Target, an AsnC/Lrp transcription regulator ligand-binding domain protein: MRRVTRNSAVTAFVLITVPANNSGNVVNTLMDEYSEFVTEAAAVYGEADVIAKVELPSIDQLHRLVMDKIQNIPHVRVTRTFIIVPRHHQIR

Starting nanobody (VHH), numbered sequentially along its chain: QVKLQESGGGLVQPGGSLRLSCASSVPVSSFFIIGWYRQAPGKQRELVAGIYKKGSTEYADSVKGRFTISRDDAKNTVFLQMNSLTTEDTAVYYCNAQLLADGEAATYWGQGTQVTVSS

In silico complex, binder last:
């Protein structure tokens, strides 16, 4: 087993569907309770109700965050995860 | 250079307790997460417990209520207190840490320590 590995951080957008009037509470939970992982969260109009941006060391960490934590936030119905391709990620 | 050194493994009877230690050459509070994985013969390596930089903890379902992870920042050491051990807990336990900074990640493993639960 290799004792050290290195890689680009895993950055993703998680799109979250919630019932009406629940977006604010979910945003607050993401920012208050999951700040280890969540760099920003916002209520949005459109195909989803909340978008969160997350940064983690690995895909395994991302899977656990989504499946074991975000999906268990009260009122979260559906999550869709979009992993950023590091080579095509531009930040101003 | 980050190095992780485990200690505290050994042979114990069912129902007994062990405390594992992982000493780090750098501050343990600097890791995104530090904790423990285990691997039994013929099985996949699995997360046992982890502690995040801000202090929140995470446990595998199979160890909740029996195992406690803790961190001593002054000693640069993470502990795993293992109580109510069963033969199902027999495995090599590995300290694992992940550092996340400036868009880059690094994962570090210790050499492993054997825990054997047997009559």
């Amino acid at each position: 087993m290799r004792r050290v590995t290195r890689n680009s951080a895993v950055t993703a957008f998680v799109l979250i569907t919630v019932p009406a009037n629940n977006s604010g509470n979910v945003v607050n939970t993401l920012m208050d309770e999951y700040s280890e992982f969540v760099t920003e969260a916002a209520a949005v109009y459109g195909e989803a109700d909340v978008i969160a941006k997350v940064e983690l060391p690995s895909i395994d960490q991302l899977h656990r965050l989504v499946m074991d934590k975000i999906q268990n936030i009260p009122h979260v119905r559906v999550t869709r995860t979009f992993i950023i391709v590091p080579r095509h990620h531009q930040i101003r | 250079q980050v190095k992780l050194q485990e200690s505290g493994g050994g042979l114990v009877q069912p129902g007994g307790s062990l405390r594992l230690s992982c000493a780090s050459s750098v501050p343990v509070s600097s890791f995104f997460i530090i904790g423990w994985y285990r691997q039994a013969p013929g099985k996949q390596r699995e997360l046992v417990a982890g502690i995040y930089k801000k202090g929140s903890t995470e446990y595998a379902d199979s160890v909740k209520g029996r195992f406690t992870i803790s961190r001593d920042d002054a000693k640069n050491t993470v502990f795993l207190q293992m109580n109510s051990l069963t033969t199902e807990d027999t495995a090599v336990y590995y300290c694992n840490a992940q550092l996340l900074a400036d868009g880059e990640a690094a994962t570090y493993w210790g050499q492993g320590t054997q825990v054997t639960v047997s009559s």

The site combined the target's N-terminal stretch (Arg3 to Ala9), a loop around Glu36, and a strand and loop at Glu55 to Pro57 leading into a helix bearing Gln61, Arg64 and Lys69. The nanobody's CDR3 ran alongside the N-terminal stretch, pairing backbone to backbone, while CDR2 faced the loop and helix. All structures and binding outcomes here came from computational prediction, not measurement. Each variant was built on the best design so far, the current lead, and every mutation was in the nanobody.

The first variant combined Ser56Arg, Leu100Ala and Thr107Asp. Ser56 had grazed the target's Glu36, Leu100 had rested against its Ala9, Glu55, Leu56 and Pro57, and Thr107 had paired with its Thr5 backbone. My read of the prediction was a large loss in affinity. No reliable pose emerged. Removing most of the leucine's nonpolar bulk was a plausible cause, though the mutations were not separated.

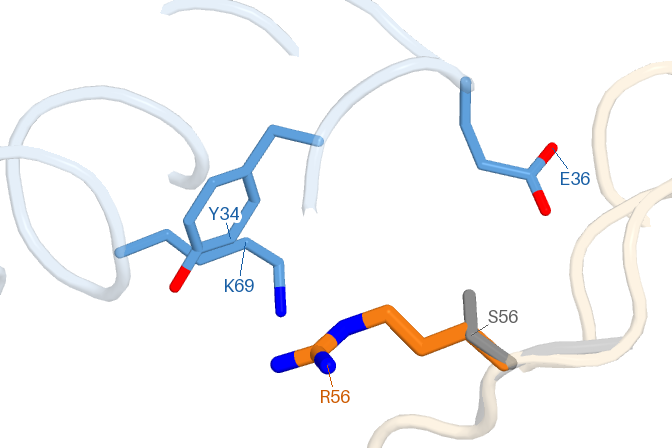
Ser56Arg overlaid on the earlier pose near target Tyr34, Glu36 and Lys69, with the old side chain gray, the new one orange and target residues blue. These views use one predicted model apiece and draw its polar contacts as dashes; the description keeps to bonds found in a majority of the models.

Phe32Arg and Ile33Val changed CDR1, where Phe32 had lain against the target's Phe37 and Pro57 and Ile33 had brushed its Gln61. Against the current lead, predicted binding was far worse. The model could not place the nanobody with confidence, perhaps because a charged arginine suited that nonpolar patch poorly.

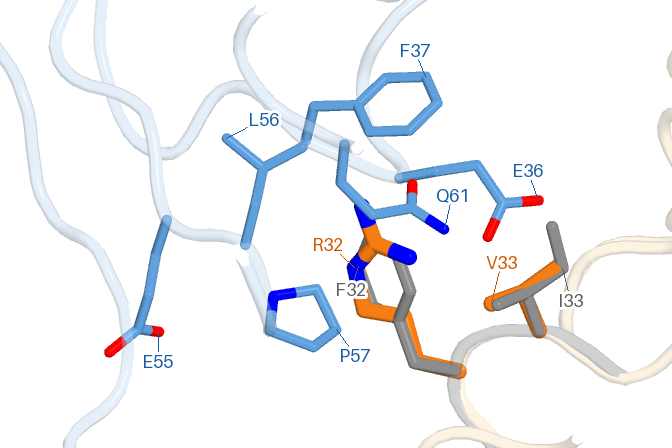
Phe32Arg and Ile33Val overlaid on the earlier pose near target Phe37, Pro57 and Gln61.

Leu100Asn and Gly103Tyr replaced the leucine beside target Pro57 and a glycine that had hydrogen-bonded to the target's Ala9 backbone. The computed consequence for complex formation was a large loss, with no dependable pose. Asparagine may have been too polar for the leucine's place, or tyrosine may have disturbed a loop shape that needed glycine.

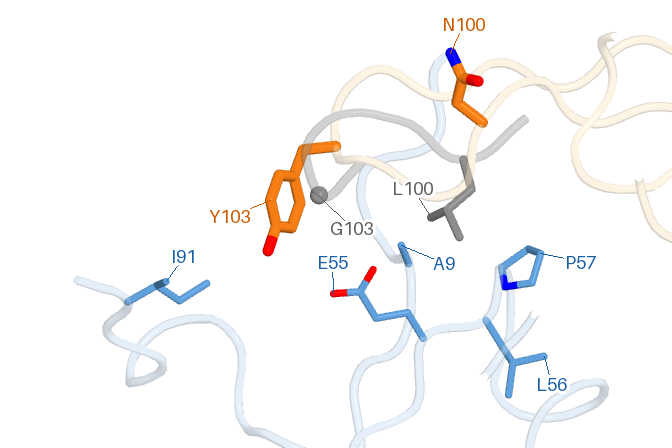
Leu100Asn and Gly103Tyr with target Ala9, Glu55, Leu56 and Pro57.

Lys54Arg, Gln98Asp and Ala106Glu came next. Lys54 had hydrogen-bonded to the target's Ser35 and Glu36, Gln98 had touched its Pro57 and bonded to its Gln61, and Ala106 had leaned on its Arg6. When this variant was modeled, the complex was destabilized. Those contacts survived and Glu106 added a salt bridge to target Arg6, while the nanobody's Trp109 lost its packing against target Arg3. The contacts did not clearly explain the decline.

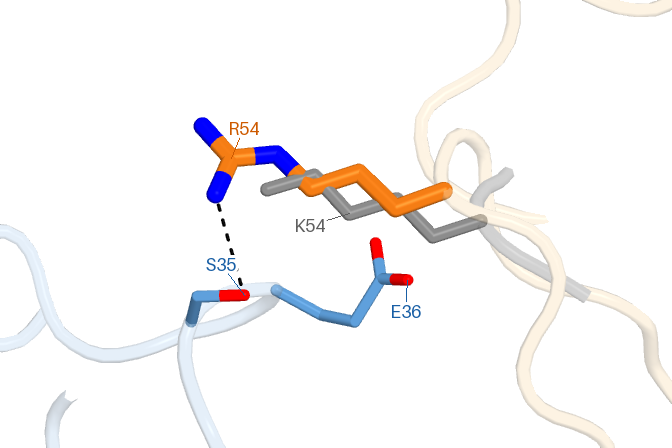
Lys54Arg with target Ser35 and Glu36.

Thr107Asn and Tyr108Asp altered the end of CDR3, where Thr107 had paired with the target's Thr5 and Tyr108 had covered its Val4. The predicted grip on the target loosened. Asp108 still touched that valine, but Asn107 lost the backbone bond, and the nanobody's Trp109 lost its pairing and packing with target Arg3. New CDR2 bonds to target Glu36 and Lys69 did not compensate. The paired strand had probably frayed, since asparagine and aspartate favor extended structure less than threonine and tyrosine.

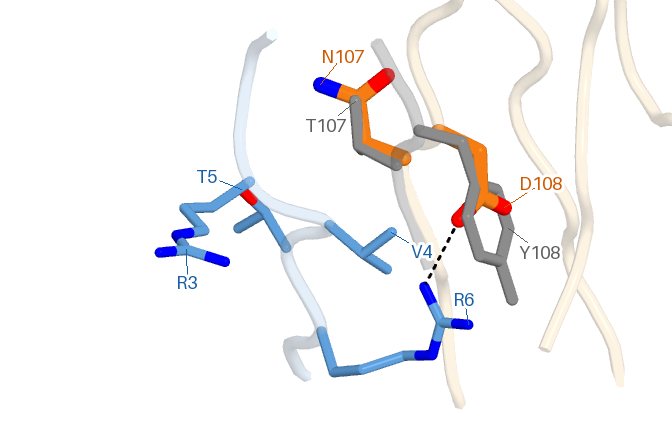
Thr107Asn and Tyr108Asp with target Arg3, Val4, Thr5 and Arg6.

Ser56Glu and Gln98Met replaced the serine near target Glu36 and the glutamine bonded to target Gln61. I read the prediction as a large drop in affinity. No trustworthy pose was found. The new glutamate may have repelled the target's Glu36, and methionine could not have matched the glutamine's hydrogen bonding.

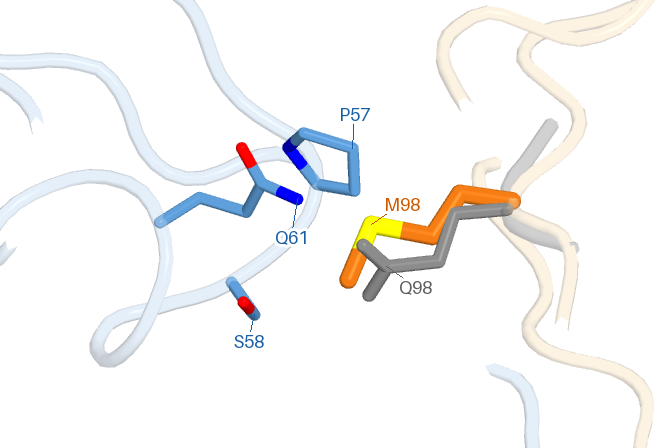
Gln98Met overlaid on the earlier pose near target Pro57, Ser58 and Gln61.

Phe32Val and Glu104Met changed the ring lying on target Phe37 and Pro57 and a glutamate that had only skimmed target Asn7 to Ala9. Modeled binding came out worse than the current lead's. Met104 settled against target Asn7 and Ser8, and the nanobody's Ile33 met target Phe37 and Gln61. Val32 kept the Phe37 contact but no longer reached Pro57, suggesting that the position needed size as well as nonpolar character.

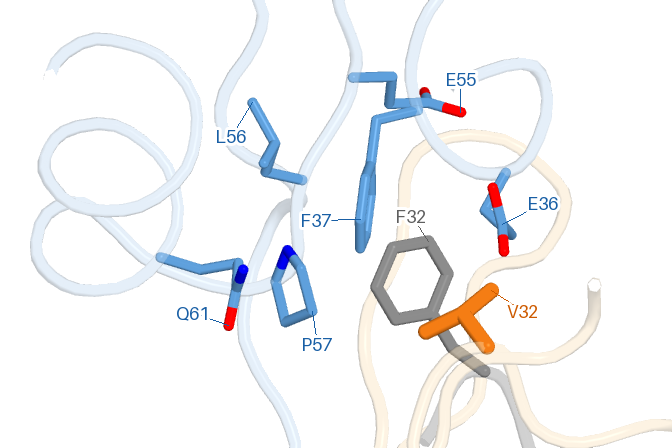
Phe32Val with target Phe37, Leu56, Pro57 and Gln61.

Another variant joined Lys54Ser, Leu100Val and Ala105Ser. Lys54 had held the target's Glu36 loop, Leu100 had spanned its Ala9 and Pro57, and Ala105 had paired with its Asn7 backbone and touched Pro57. Predicted complex formation suffered a large loss, leaving the pose unresolved. All three variants that replaced Leu100 had fared this way, which suggested that leucine mattered, although each carried other mutations.

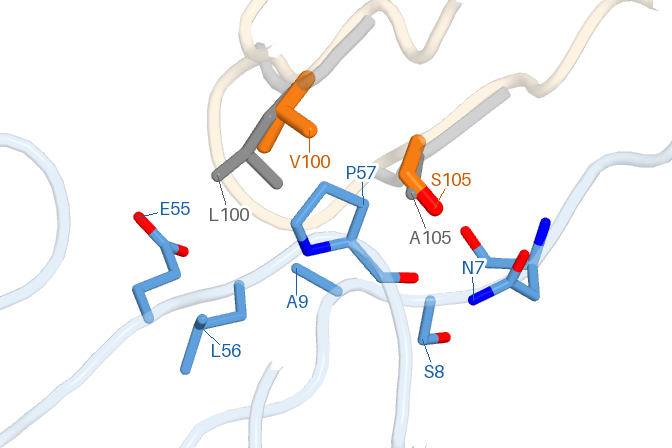
Ala105Ser and Leu100Val overlaid on the earlier pose near target Asn7, Ala9, Leu56 and Pro57.

Lys53Arg and Ala105Asn changed a lysine at the fringe of target Glu36 and the alanine between target Asn7 and Pro57. In the model, the complex was stabilized, and this variant became the current lead. Asn105 kept the alanine's contacts and added packing and another hydrogen bond with target Asn7. Arg53 remained peripheral, but the nanobody's Gly55 and Ser56 gained bonds to target Glu36 and its Lys54 drew against target Ser35, while its Glu58 lost a salt bridge to target Arg64. A fuller fit at 105 plausibly helped, though it was not tested alone.

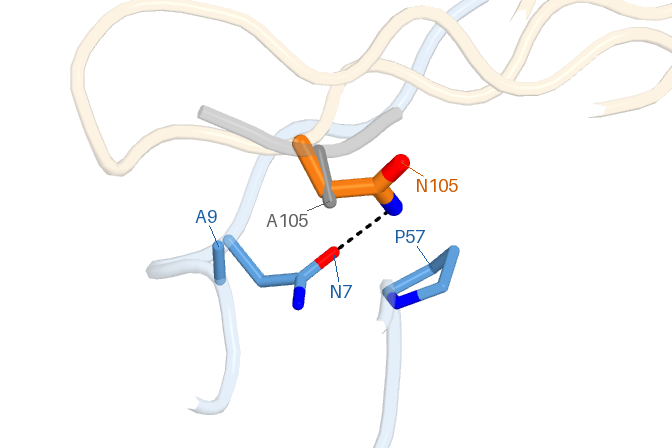
Ala105Asn with target Asn7, Ala9 and Pro57.

Ser56Leu and Glu58Leu were then made in CDR2, where Ser56 had been hydrogen-bonding to target Glu36 and Glu58 had no stable partner. The computed grip weakened. The nanobody's Leu56 reached target Tyr34, Phe37 and Lys69, and its Leu58 met target Arg64 and Asp68. However, the serine's bonds disappeared, as did the bond from nanobody Gln98 to target Gln61. The added packing apparently did not repay those losses in this background.

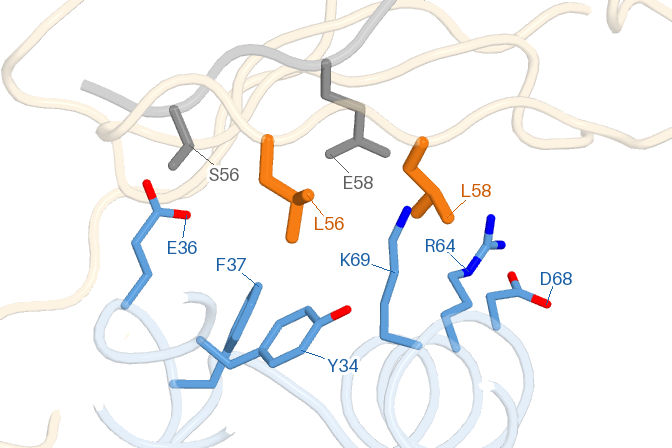
Ser56Leu and Glu58Leu with target Tyr34, Glu36, Phe37, Arg64, Asp68 and Lys69.

Arg53Lys, Glu58Leu and Asn105Val replaced the peripheral arginine, the unpartnered glutamate and the asparagine bonded to target Asn7. My reading was a steep fall in predicted affinity. No convincing pose formed. Valine had no side-chain hydrogen bond to offer, but there were no contacts from which to assign a cause.

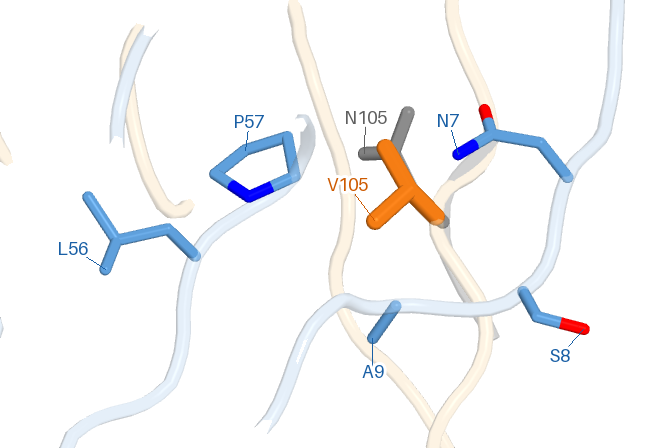
Asn105Val overlaid on the earlier pose near target Asn7, Ala9, Leu56 and Pro57.

Glu58Leu and Asn105Val were also tried with Arg53 retained, again replacing the idle glutamate and the partner of target Asn7. Relative to the current lead, computed binding was far worse. The pose was again uncertain, so the mutation at 53 had not been needed for the previous collapse.

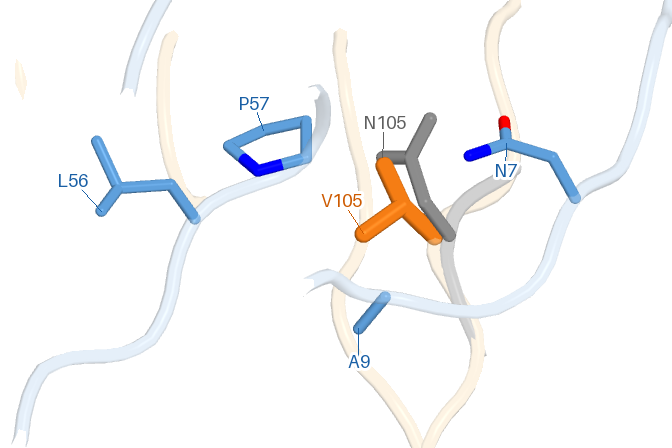
Asn105Val overlaid on the earlier pose near target Asn7, Ala9, Leu56 and Pro57.

Asn105His and Ala106Val changed that same asparagine and an alanine now only lightly touching target Thr5 and Arg6. The modeled effect on complex formation was a large loss, without a credible pose. Histidine's ring may have been too bulky between the target's Asn7 and Pro57, though valine's share was unknown.

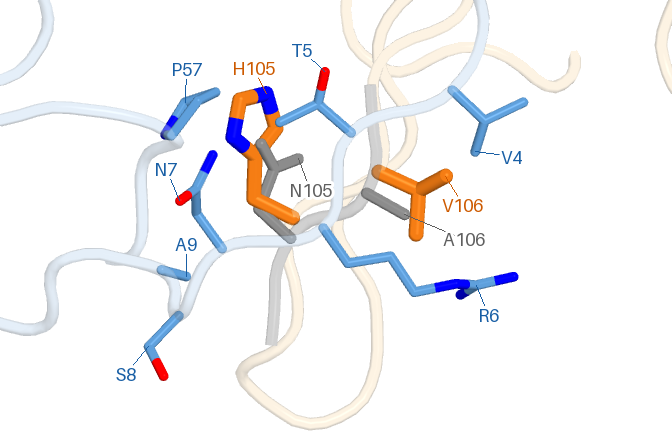
Asn105His and Ala106Val with target Thr5, Arg6, Asn7 and Pro57.

Lys54Gly and Asn105Ser shortened the lysine lying against target Ser35 and Glu36 and the asparagine against target Asn7 and Pro57. On modeling, the complex was severely destabilized. No pose could be trusted, possibly because both loops gave up contact surface at once.

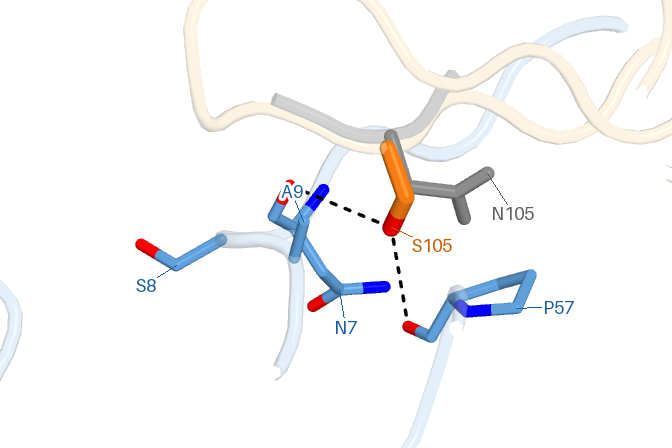
Asn105Ser with target Asn7, Ser8, Ala9 and Pro57.

Ser56Leu, Glu58Leu and Asn105Val were next combined, replacing the serine bonded to target Glu36, the unpartnered glutamate and the asparagine bonded to target Asn7. The predicted grip tightened, and this variant became the current lead. The nanobody's Leu56 nestled among target Tyr34, Glu36, Phe37 and Lys69, and its Leu58 lay on target Arg64 and Leu65. Val105 kept the backbone bond and packed against target Asn7, Ala9 and Pro57. The nanobody's Phe32 and Tyr52 both gained contact with the target's Leu56, and Tyr52 left target Phe37 and bonded to target Gln61.

The earlier variants made this instructive. The two leucines had lost without Val105, and Leu58 with Val105 had lost badly without Ser56Leu. Val105 and the nanobody's Leu56 therefore each helped when the other two mutations were present, perhaps because nonpolar packing in both loops supported a shared seating on the target.

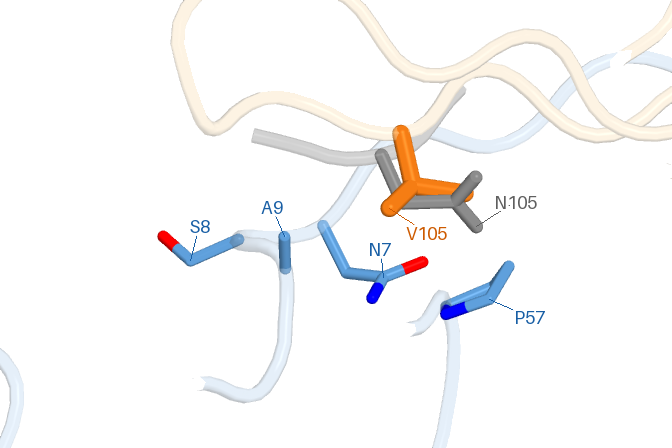
Asn105Val with target Asn7, Ser8, Ala9 and Pro57.

Arg53Lys and Ala106Val followed. In this lead, Arg53 had made a backbone hydrogen bond with target Glu36, and Ala106 had rested on target Arg6. I read the prediction as a gain in affinity, and both mutations were carried into the current lead. The partners did not change, so the contacts left the gain unexplained. Valine's preference for strands may have helped, which would point to histidine as the problem in the earlier Val106 variant.

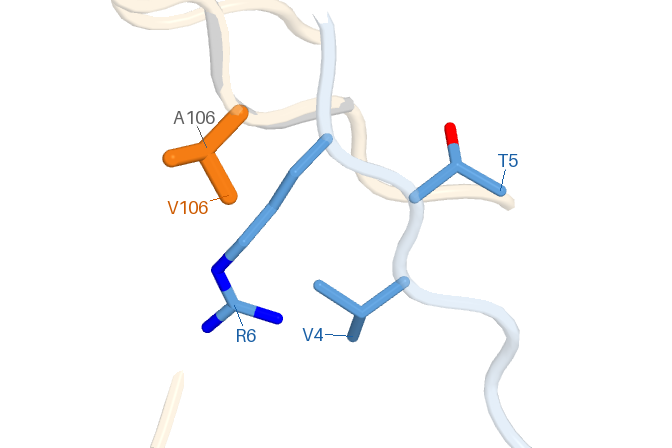
Ala106Val with target Val4, Thr5 and Arg6.

Lys54Arg and Val105Ala changed the lysine bonded to target Ser35 and Glu36 and the valine touching target Asn7, Ala9 and Pro57. Set beside the current lead, predicted binding was worse. Ala105 kept its backbone bond and the Pro57 contact but no longer packed against target Asn7 or Ala9. Arg54 lost the bond to target Ser35, and the nanobody's Gly55 lost its bond to target Glu36. Despite added CDR1 contacts, a looser fit in both mutated loops was the likely cost.

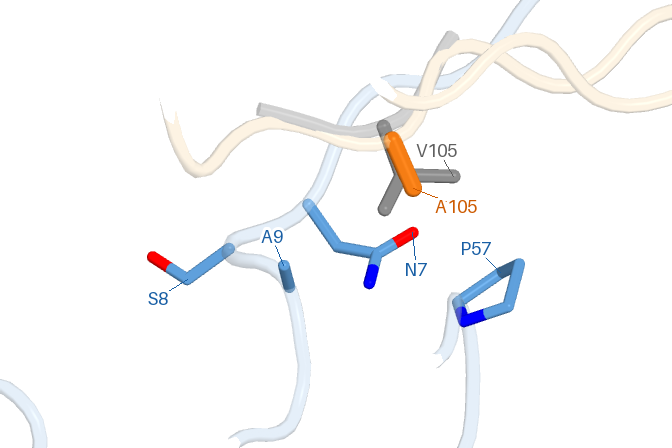
Val105Ala with target Asn7, Ser8, Ala9 and Pro57.

The best design overall carried Ser56Leu, Glu58Leu, Ala105Val and Ala106Val, with Lys53 restored. It had a confidently modeled interface and was predicted to bind far better than the starting nanobody.

Final sequence: QVKLQESGGGLVQPGGSLRLSCASSVPVSSFFIIGWYRQAPGKQRELVAGIYKKGLTLYADSVKGRFTISRDDAKNTVFLQMNSLTTEDTAVYYCNAQLLADGEVVTYWGQGTQVTVSS

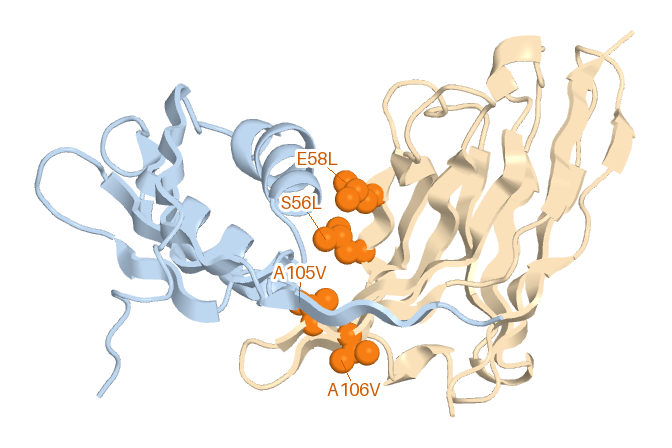
The final complex, with the target pale blue, the nanobody pale orange and the side chains that differed from the start as orange spheres.

The predictions favored a binder that paired its backbone with the target's Arg3, Thr5, Asn7 and Ala9, through nanobody Trp109, Thr107, Val105 and Gly103, with strand-friendly Val106 and Tyr108 in between. Around the target's Leu56 and Pro57 they favored nonpolar side chains of the right size: phenylalanine at nanobody position 32, leucine at 100 and valine at 105. That valine paid off only alongside the CDR2 leucines, at 56 against the target's Tyr34 and Phe37 and at 58 against its Arg64 and Leu65. With serine at 56, asparagine was the better choice at 105. The best design also held the target's Ser35 and Glu36 with Lys54, and its Gln61 with Tyr52 and Gln98.

The predictions disfavored variants that replaced nanobody Phe32, Lys54, Gln98 or Leu100, put a charge at 56, put serine or histidine at 105, or put asparagine or aspartate at 107 and 108. Each of these came with other mutations, so the individual warnings were provisional. Added salt bridges did not ensure a predicted gain, and the models rewarded intact backbone pairing with CDR2 and CDR3 packing fitted together.